# Redesigning an antibody interface on an HMA domain-containing protein

The target is an HMA domain-containing protein from Bacteria.

Target sequence: MNDLTFAVSGLTCQGCVRSVTKAIQKSDPQAQVEVNLDEMKLKAQTQLSAAELQARIEAAGFSGHEIAV

Starting design, heavy and light variable domains: VH: QVQLVQSGAEVKKPGASVKVSCKASGYTFTFADISWVRQAPGQGIEWMGWIIPDNGNANYAQKVQGRVTMTTDRSTSTAYMDLRSLRSDDTAVYYCARYGPEPISRGRLSKAKFVWGQGTTVTVSS VL: DVVMTQSPLSLPVTLGQPASISCRSSQSLVDSDGNSRLNWFQQRPGQSPRRLIYKASNRVSGVPDRFSGSGSGTDFTLKISRVEAEDVGFYYCMQMVEIPYTFGGGTKVEIK

Here is the predicted structure of the unmutated complex.
């Protein structure tokens, strides 16, 4: 179980939050995803690696970069 | 400091194309989206679309779909808006705008902020 | 598309007096966190737009406190408690809940 934090470009609306959450949960149905729309920041508790999580974000049409915590 | 500097004014004939540039500095270019808006003389603001610089995905307003292409050049931190088949009602000031956060410290981001370019006047006349 | 309707279109104001601008949306702007995703922008003559208010009532850092926003859901108000000469220009509301983002038609504030 990884705690990952990403800055996500394109994450500006409520529909965007639903899309990216679904894309992540398709690969990890137990993933817990929080989005802060004000910071365009995604936090995930997931079994996915950072590279896998980035790929899920990109599959939803957004662009993510892991930020250090 | 975040800054967007646009290319200069253009005068075009109907049917021509225009490509406006928007050079970004003061932040990591791939961290924020670039939007394009326009404002016809004496009119309100119309959102034209936006692009994600990191992956090149663009979203266009329906009214300009098919006539506009938005691109970026990551090596020069520059966004472009190319509008084709110009009509007289495309006469406007065109703005690029950045919307996104800034890193503050490790693991912390600012609230997303707008920064606007200075505007580019495009005049379409016979 | 979400339609944003502003009133009045023109607002002549005496220096030092309050000003009030209305914005109404064709659908709720409330996000899943309960925040209304409504912005207010100022555009001074010859300048680019500048954001004053976000999430209906939050003032952007550096914006004078004579500017305040209120409202939620579909009905919003920008108030200037005492208009100064530098407040002349256009004011726009803008929703950021659905793409495409849409602006109100604008309100011209001028000194009479």
């Amino acid at each position: 179980m990884n705690d990952l934090t990403f800055a996500v470009s394109g994450l500006t609306c409520q529909g965007c939050v639903r899309s990216v959450t679904k894309a992540i949960q398709k690969s990890d149905p137990q993933a817990q995803v929080e989005v802060n729309l004000d910071e365009m920041k995604l936090k995930a508790q997931t079994q996915l690696s950072a590279a896998e999580l980035q790929a899920r974000i990109e599959a939803a049409g957004f662009s993510g970069h892991e930020i250090a915590v | 400091q975040v800054q967007l500097v646009q290319s200069g004014a253009e005068v075009k004939k109907p049917g021509a194309s225009v490509k406006v540039s928007c050079k970004a500095s003061g932040y990591t270019f791939t961290f924020a989206d670039i939007s394009w808006v326009r404002q016809a003389p004496g009119q309100g603001i119309e959102w034209m679309g936006w692009i994600i610089p990191d992956n090149g995905n663009a979203n266009y307003a329906q009214k300009v779909q098919g006539r506009v292409t938005m691109t970026t050049d990551r090596s020069t931190s520059t966004a472009y808006m190319d509008l084709r088949s110009l009509r007289s009602d495309d006469t406007a000031v065109y703005y690029c705008a950045r919307y996104g956060p800034e890193p503050i410290s490790r693991g912390r981001l600012s609230k997303a902020k707008f920064v606007w370019g200075q505007g580019t006047t495009v005049t379409v006349s016979s | 598309d979400v339609v944003m309707t502003q009133s009045p279109l023109s607002l002549p104001v005496t220096l030092g007096q309050p000003a009030s601008i209305s914005c109404r949306s064709s659908q709720s702007l409330v996000d899943s966190d309960g925040n209304s995703r409504l912005n207010w922008f100022q555009q001074r003559p010859g300048q680019s737009p500048r954001r004053l208010i976000y999430k209906a009532s939050n003032r952007v850092s550096g914006v004078p406190d004579r500017f305040s926003g209120s409202g939620s859901g579909t009905d919003f108000t920008l108030k200037i408690s005492r208009v100064e000469a530098e407040d002349v220009g256009f004011y726009y509301c803008m929703q950021m809940v659905e793409i495409p983002y849409t602006f109100g038609g604008g309100t011209k504030v001028e000194i009479k």

Every structure and every outcome described here is a model's prediction, and none of it was measured in a laboratory. Residues are numbered sequentially along each chain.

## Heavy N55, heavy P101 and light R37

The first round tried the edit N55W in the second binding loop of the heavy chain. In the starting design, the side chain of heavy N55 hydrogen-bonded to the backbone of the target's F62. With tryptophan there, predicted affinity decreased, and the edit was dropped. The model could not place W55 with confidence, so there are no new contacts to compare. Tryptophan is much larger than asparagine, and its bulk may not suit a spot where a small polar side chain had been sitting.

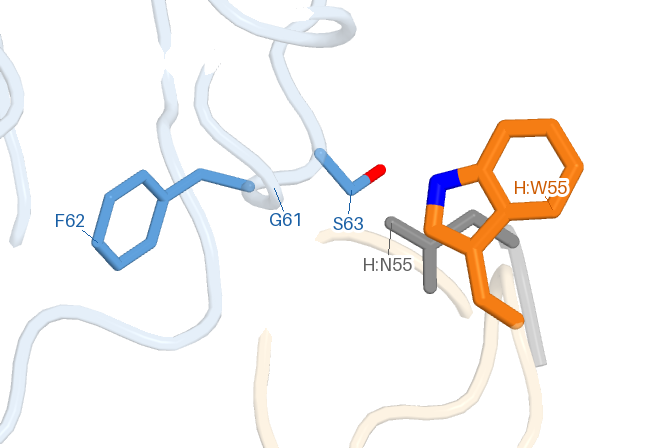
Heavy N55W, with the old side chain in gray, the new one in orange and the target's G61, F62 and S63 in blue. Here and below, any dashes link polar atoms that lie close in one sampled model; the text follows the consensus of the predictions, so the two can differ.

The second round moved to the heavy chain's third loop with P101N. Heavy P101 rested against the target's E39 and M40. The asparagine variant underperformed the starting design in silico, which therefore remained the working design. N101 had no reliably modelled position. One plausible reason is that proline stiffens the backbone in a way asparagine cannot, so the loop may have lost some of its shape.

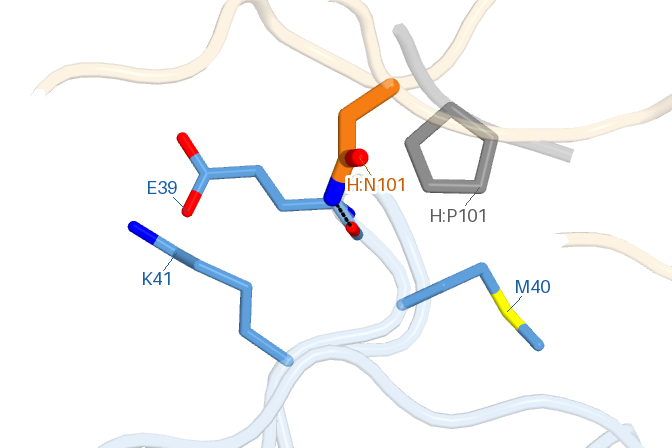
Heavy P101N beside the target's E39, M40 and K41.

Round three turned to the first loop of the light chain, with R37D. Light R37 lay against the target's L37 and formed a salt bridge with the target's D38. The edit replaced a positive charge with a negative one, and the design was predicted to bind far more weakly. It was not kept. Although the position of D37 was uncertain, the charges suggest an explanation: an aspartate facing the target's D38 would likely be repelled where arginine had been attracted.

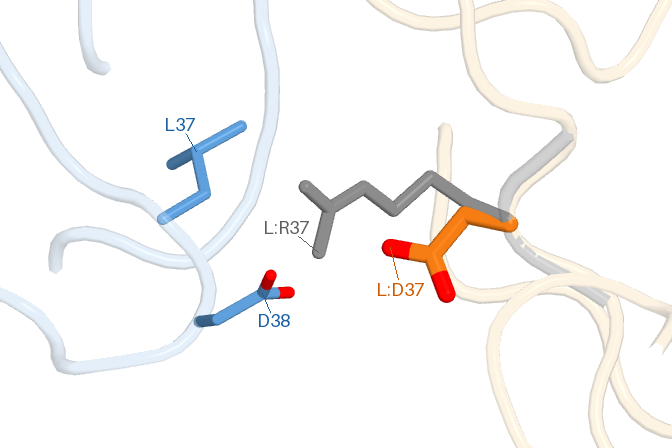
Light R37D, laid onto the earlier design's pose, near the target's L37 and D38.

## Heavy L109 and the light chain's loops

Round four made the edit L109R in the heavy chain's third loop. Heavy L109 had been packed against the target's K41 and I67. This time the modelled interface improved, and L109R was carried into the working design. R109 made only light contact with the target's A7, E39, M40 and I67. Elsewhere, heavy K111 now packed on the target's D38, light V97 gained a backbone-to-backbone hydrogen bond with Q14, and light Y101 reached C13, while heavy F31 lost its contact with H65. Arginine's positive charge probably suits the neighborhood of the acidic E39 better than leucine did.

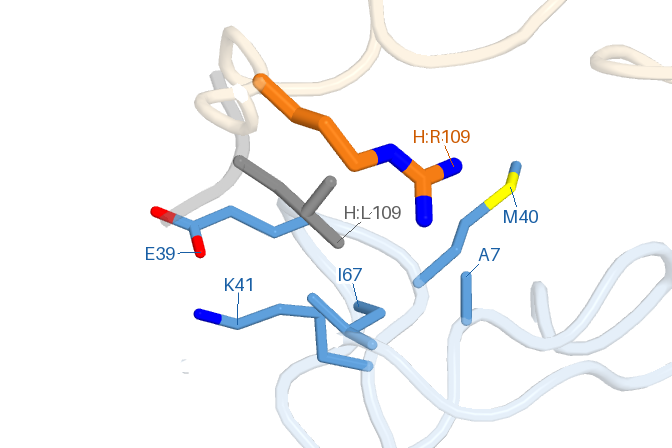
Heavy L109R among the target's A7, E39, M40, K41 and I67.

Round five paired two edits, heavy P101Y and light V97N. Heavy P101 still touched the target's E39 and M40, and light V97, in the light chain's third loop, held its backbone hydrogen bond to Q14. Predicted affinity decreased sharply, and both edits were discarded. Neither new residue could be placed confidently. Tyrosine lacks proline's stiffness, which may have mattered, but the pair was tested together and the blame cannot be divided.

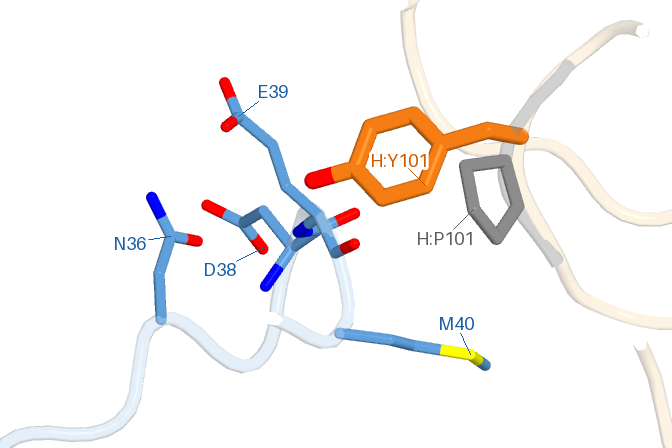
Heavy P101Y, laid onto the earlier design's pose, near the target's N36, D38, E39 and M40.

Round six combined heavy F31L with light V97Y. Heavy F31, in the first loop, made only slight contact with the target's S9, and light V97 offered its backbone hydrogen bond to Q14. The pair outperformed the working design in silico and replaced it. L31 still only grazed S9. Y97 kept the backbone bond to Q14, added one to G15, and laid its side chain against Q14. Heavy D54 also came to rest on H65, and light D31 on Q14. Tyrosine's larger surface may have helped, though the round does not separate it from F31L.

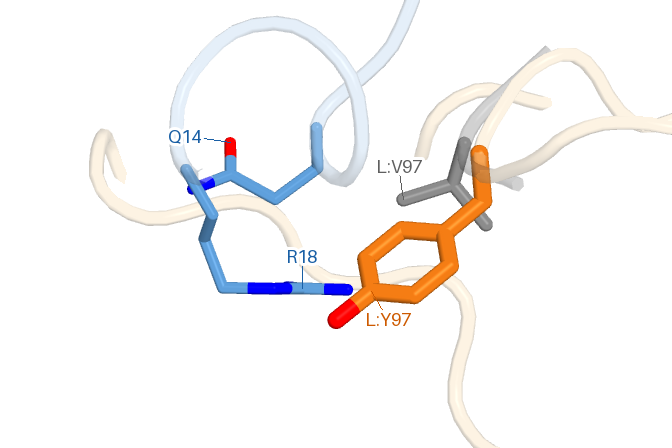
Light V97Y near the target's Q14 and R18.

Round seven made three light-chain edits: D31G in the first loop, K55R in the second and Y101F in the third. Light D31 packed on the target's Q14. Light K55 packed on D38 and formed a salt bridge with it, and light Y101 hydrogen-bonded to T12 while resting on C13. The trio was predicted to bind more tightly, and all three edits were kept. G31 retained only a faint touch on Q14, R55 preserved both of the lysine's interactions, and F101 packed on T12 and C13 without the hydrogen bond. Heavy D54 no longer packed on H65. The edits preserved the positive charge by D38 and the aromatic ring by C13, but the contacts do not show which change brought the gain.

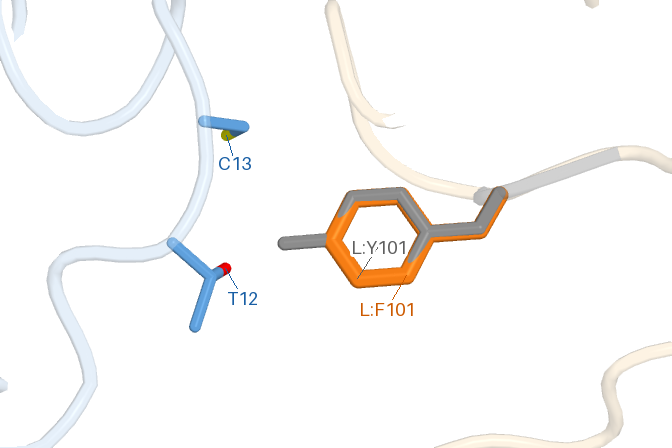
Light Y101F beside the target's T12 and C13.

## Heavy Y99 and the loops around it

Round eight tested Y99D in the heavy chain's third loop. Heavy Y99 packed on the target's T12 and M40. With aspartate, the modelled interface deteriorated severely, so the working design kept its tyrosine. D99 had no dependable placement. A small, charged side chain cannot offer the broad aromatic surface that had covered the target's M40, which probably explains much of the loss.

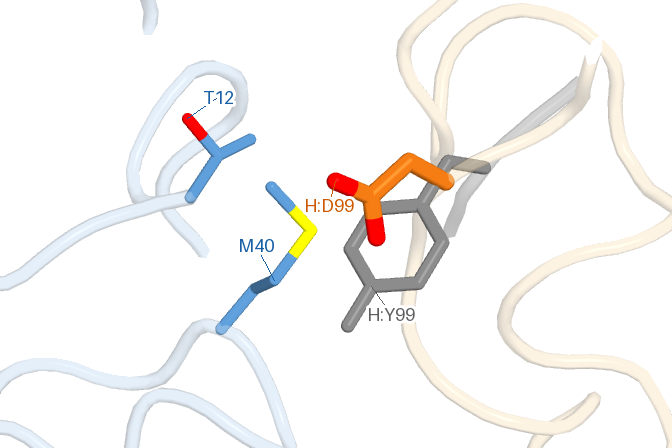
Heavy Y99D near the target's T12 and M40.

Round nine stayed at the same position with Y99W, replacing one aromatic residue that touched the target's T12 and M40 with a larger one. Predicted affinity decreased, though less drastically than with aspartate, and the edit was rejected. W99 still packed on T12 but no longer on M40. Being aromatic was apparently not enough, and tryptophan's extra size may have cost the second contact.

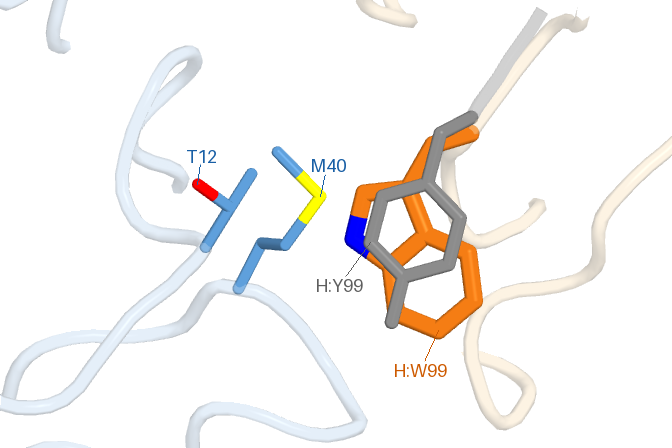
Heavy Y99W near the target's T12 and M40.

Round ten joined heavy N55I to light F101Q. The side chain of heavy N55 hydrogen-bonded to the backbone of the target's F62 and packed on S63, while light F101 packed on T12 and C13. The double variant was predicted to bind much more weakly, and neither edit survived. I55 packed on E58, F62 and S63, and Q101 hydrogen-bonded to T12. Heavy D33 gained packing on S9 and heavy D54 on H65, but heavy I52 lost S9, heavy K111 lost D38, and light Y97 lost its backbone bond to G15. Isoleucine cannot make asparagine's side-chain hydrogen bond and glutamine has no aromatic ring; either loss, or both, could lie behind the result.

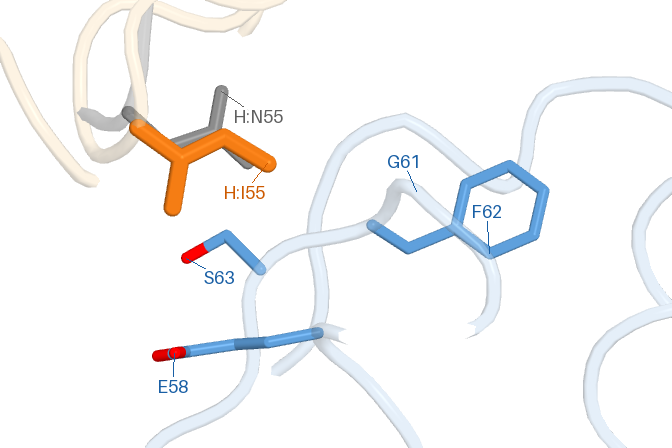
Heavy N55I among the target's E58, G61, F62 and S63.

Round eleven returned to heavy P101, now packed on the target's M40 alone, with the single edit P101L. The variant underperformed by a wide margin in silico and was set aside. L101 packed on E39 instead of M40. Farther off, heavy I52 lost its packing on S9, heavy D54 its hydrogen bond to H65, and heavy N55 its packing on S63. Leucine is nonpolar, as proline is, so a more flexible backbone is a likelier culprit than polarity.

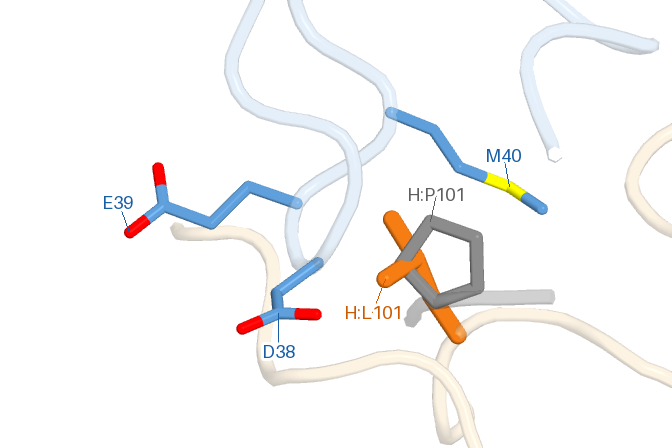
Heavy P101L near the target's D38, E39 and M40.

## Edits spread across both chains

Round twelve changed three places at once: heavy P101V, light R37Y and light Y97G. Heavy P101 packed on the target's M40 and light R37 on L37. Light Y97 had backbone hydrogen bonds to Q14 and G15, packing on Q14, and a side-chain hydrogen bond to R18. Predicted affinity fell steeply, and the working design stood unchanged. None of the three new residues was confidently positioned. The variant gave up proline's rigidity, arginine's charge and tyrosine's whole side chain together, so no single loss can be singled out.

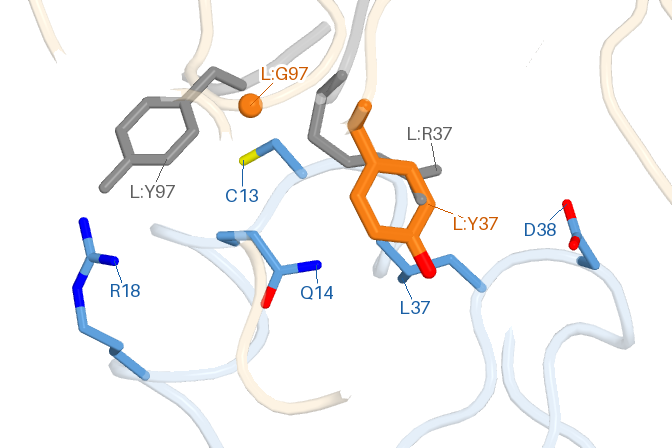
Light Y97G and light R37Y near the target's C13, Q14, R18, L37 and D38.

Round thirteen combined heavy N57L, heavy S110G and light Y97Q. The side chain of heavy N57, in the second loop, hydrogen-bonded to the backbone of the target's G61. Heavy S110 lightly touched D38 and E39, and light Y97 made the same contacts as in the previous round. The modelled interface deteriorated, and the three edits were left behind. L57 packed on G61 without the hydrogen bond, G110 kept its light touch, and Q97 held on to Q14 and G15 but lost R18. Heavy K111 also came away from D38. Leucine's inability to hydrogen-bond through its side chain may have contributed, but the trio was never split.

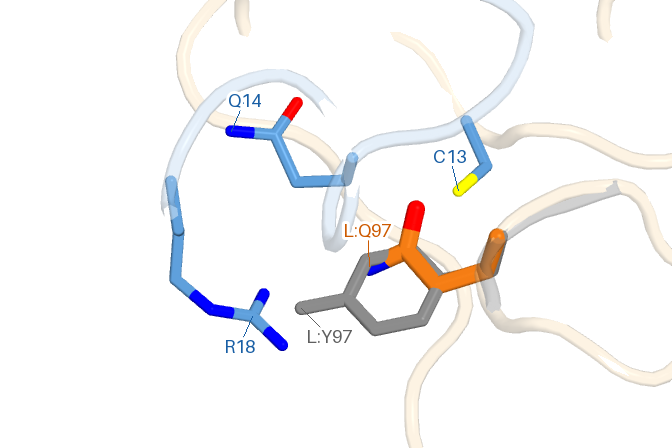
Light Y97Q near the target's C13, Q14 and R18.

## The heavy chain's first loop and light Y97

Round fourteen made one edit, D33I, in the heavy chain's first loop. The side chain of heavy D33 hydrogen-bonded to the backbone of the target's G10. Despite giving up that bond, the variant was predicted to bind more tightly and became the working design. I33 packed on T12, and heavy W50 shifted its packing from G10 to C16, while light F101 lost T12. A nonpolar side chain is probably easier to bury here than a charged one.

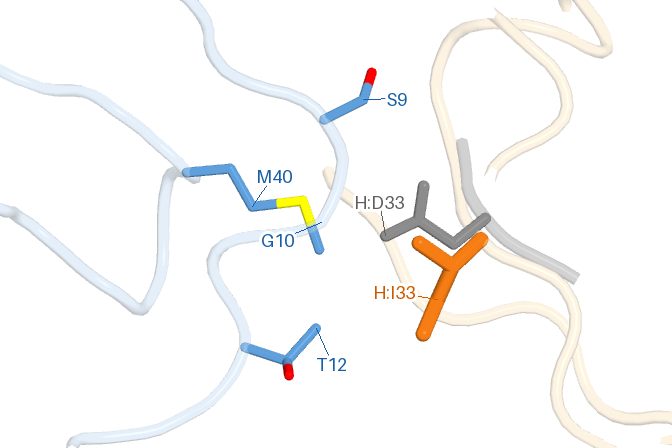
Heavy D33I near the target's S9, G10, T12 and M40.

Round fifteen introduced three leucines: heavy D54L, heavy N55L and light Y97L. The side chain of heavy D54 hydrogen-bonded to the target's S63 and H65, and that of heavy N55 to the backbones of G61 and F62; both residues also packed on S63. Light Y97 still engaged Q14, G15 and R18. The triple variant fell far behind the working design in silico, and none of it was retained. L54 packed on S63, L55 on F62 and S63, and L97 kept only Q14. Light I99 gained C13 and light F101 regained T12, but heavy I33 lost T12 and heavy I52 lost S9 and G10. Leucine cannot replace any of the side-chain hydrogen bonds, a likely shared weakness of the three edits.

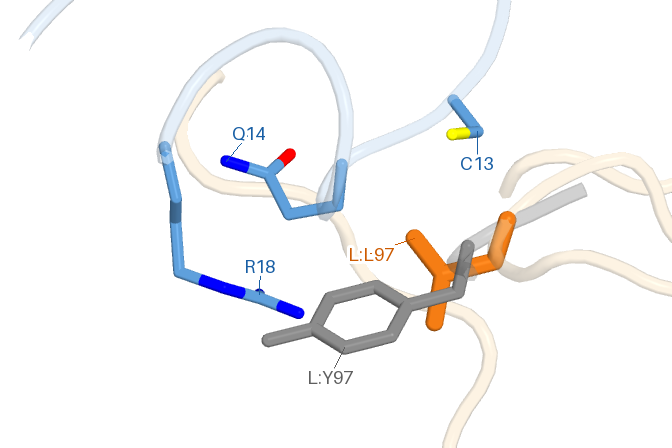
Light Y97L near the target's C13, Q14 and R18.

Round sixteen paired heavy L31K with light Y97W. Heavy L31 only brushed the target's S9, whereas light Y97 had its full set of contacts with Q14, G15 and R18. The pair was predicted to bind far more weakly, and the working design was left as it stood. Neither K31 nor W97 could be placed reliably. Tryptophan is bulkier than tyrosine and lacks its hydroxyl, which may matter, but the lysine's share is unknown.

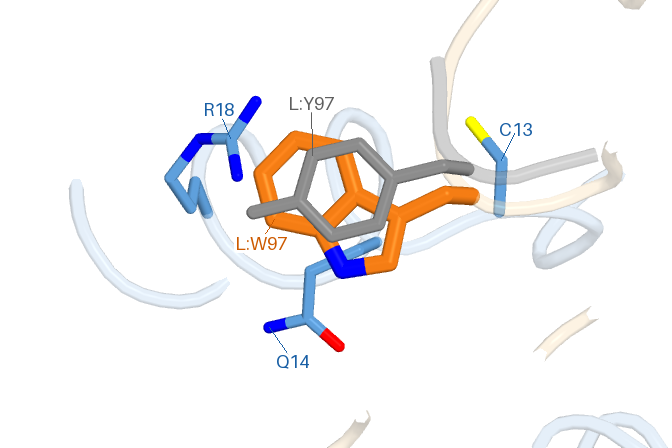
Light Y97W, laid onto the earlier design's pose, near the target's C13, Q14 and R18.

## The final interface and what this target wants

The best design overall was the one reached in round fourteen. It carries heavy F31L, D33I and L109R with light D31G, K55R, V97Y and Y101F, and its predicted affinity is far better than that of the starting design.

Final design, heavy and light variable domains: VH: QVQLVQSGAEVKKPGASVKVSCKASGYTFTLAIISWVRQAPGQGIEWMGWIIPDNGNANYAQKVQGRVTMTTDRSTSTAYMDLRSLRSDDTAVYYCARYGPEPISRGRRSKAKFVWGQGTTVTVSS VL: DVVMTQSPLSLPVTLGQPASISCRSSQSLVGSDGNSRLNWFQQRPGQSPRRLIYRASNRVSGVPDRFSGSGSGTDFTLKISRVEAEDVGFYYCMQMYEIPFTFGGGTKVEIK

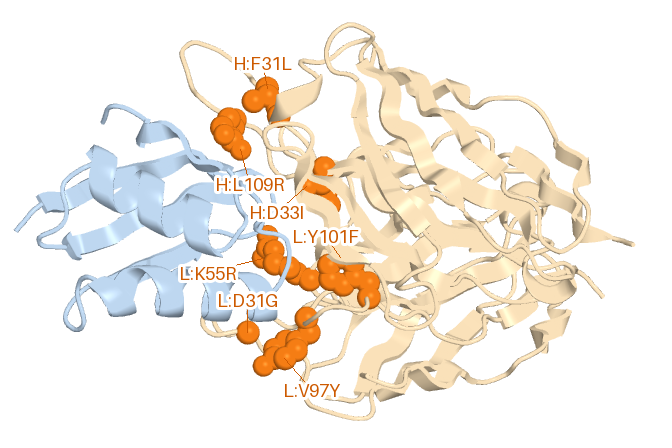
The whole final complex, with the target in pale blue, the binder in pale orange and the side chains that differ from the start as orange spheres.

The predictions favor positive charge around the target's acidic D38 and E39. Light R37 and R55 both form salt bridges with D38, and heavy R109 hydrogen-bonds to the backbone of E39. Reversing the charge at light 37 was heavily penalized when tested alone.

Around the target's T12 and M40, they favor tyrosine at heavy 99, since both aspartate and the larger tryptophan did worse on their own. Proline is preferred at heavy 101: asparagine and leucine each failed alone, and tyrosine and valine failed in company. At heavy 33, a nonpolar isoleucine is favored over aspartate.

Near the target's G61, F62 and S63, small polar side chains look best. Heavy N55 should probably stay, as tryptophan lost alone and isoleucine and leucine lost in combinations. Keeping heavy D54 and N57 also seems prudent, though their replacements were tested only alongside other edits.

For the target's Q14 and R18, tyrosine at light 97 is the favored choice. It arrived with another edit, and glycine, glutamine, leucine and tryptophan all lost in mixed rounds, so the preference is consistent but not isolated. An aromatic residue at light 101, against C13, has similarly tentative support.

What the predictions advise against is negative charge facing D38, greasy replacements for the hydrogen-bonding residues near G61 to S63, and any substitution at heavy P101 made only to add size or polarity.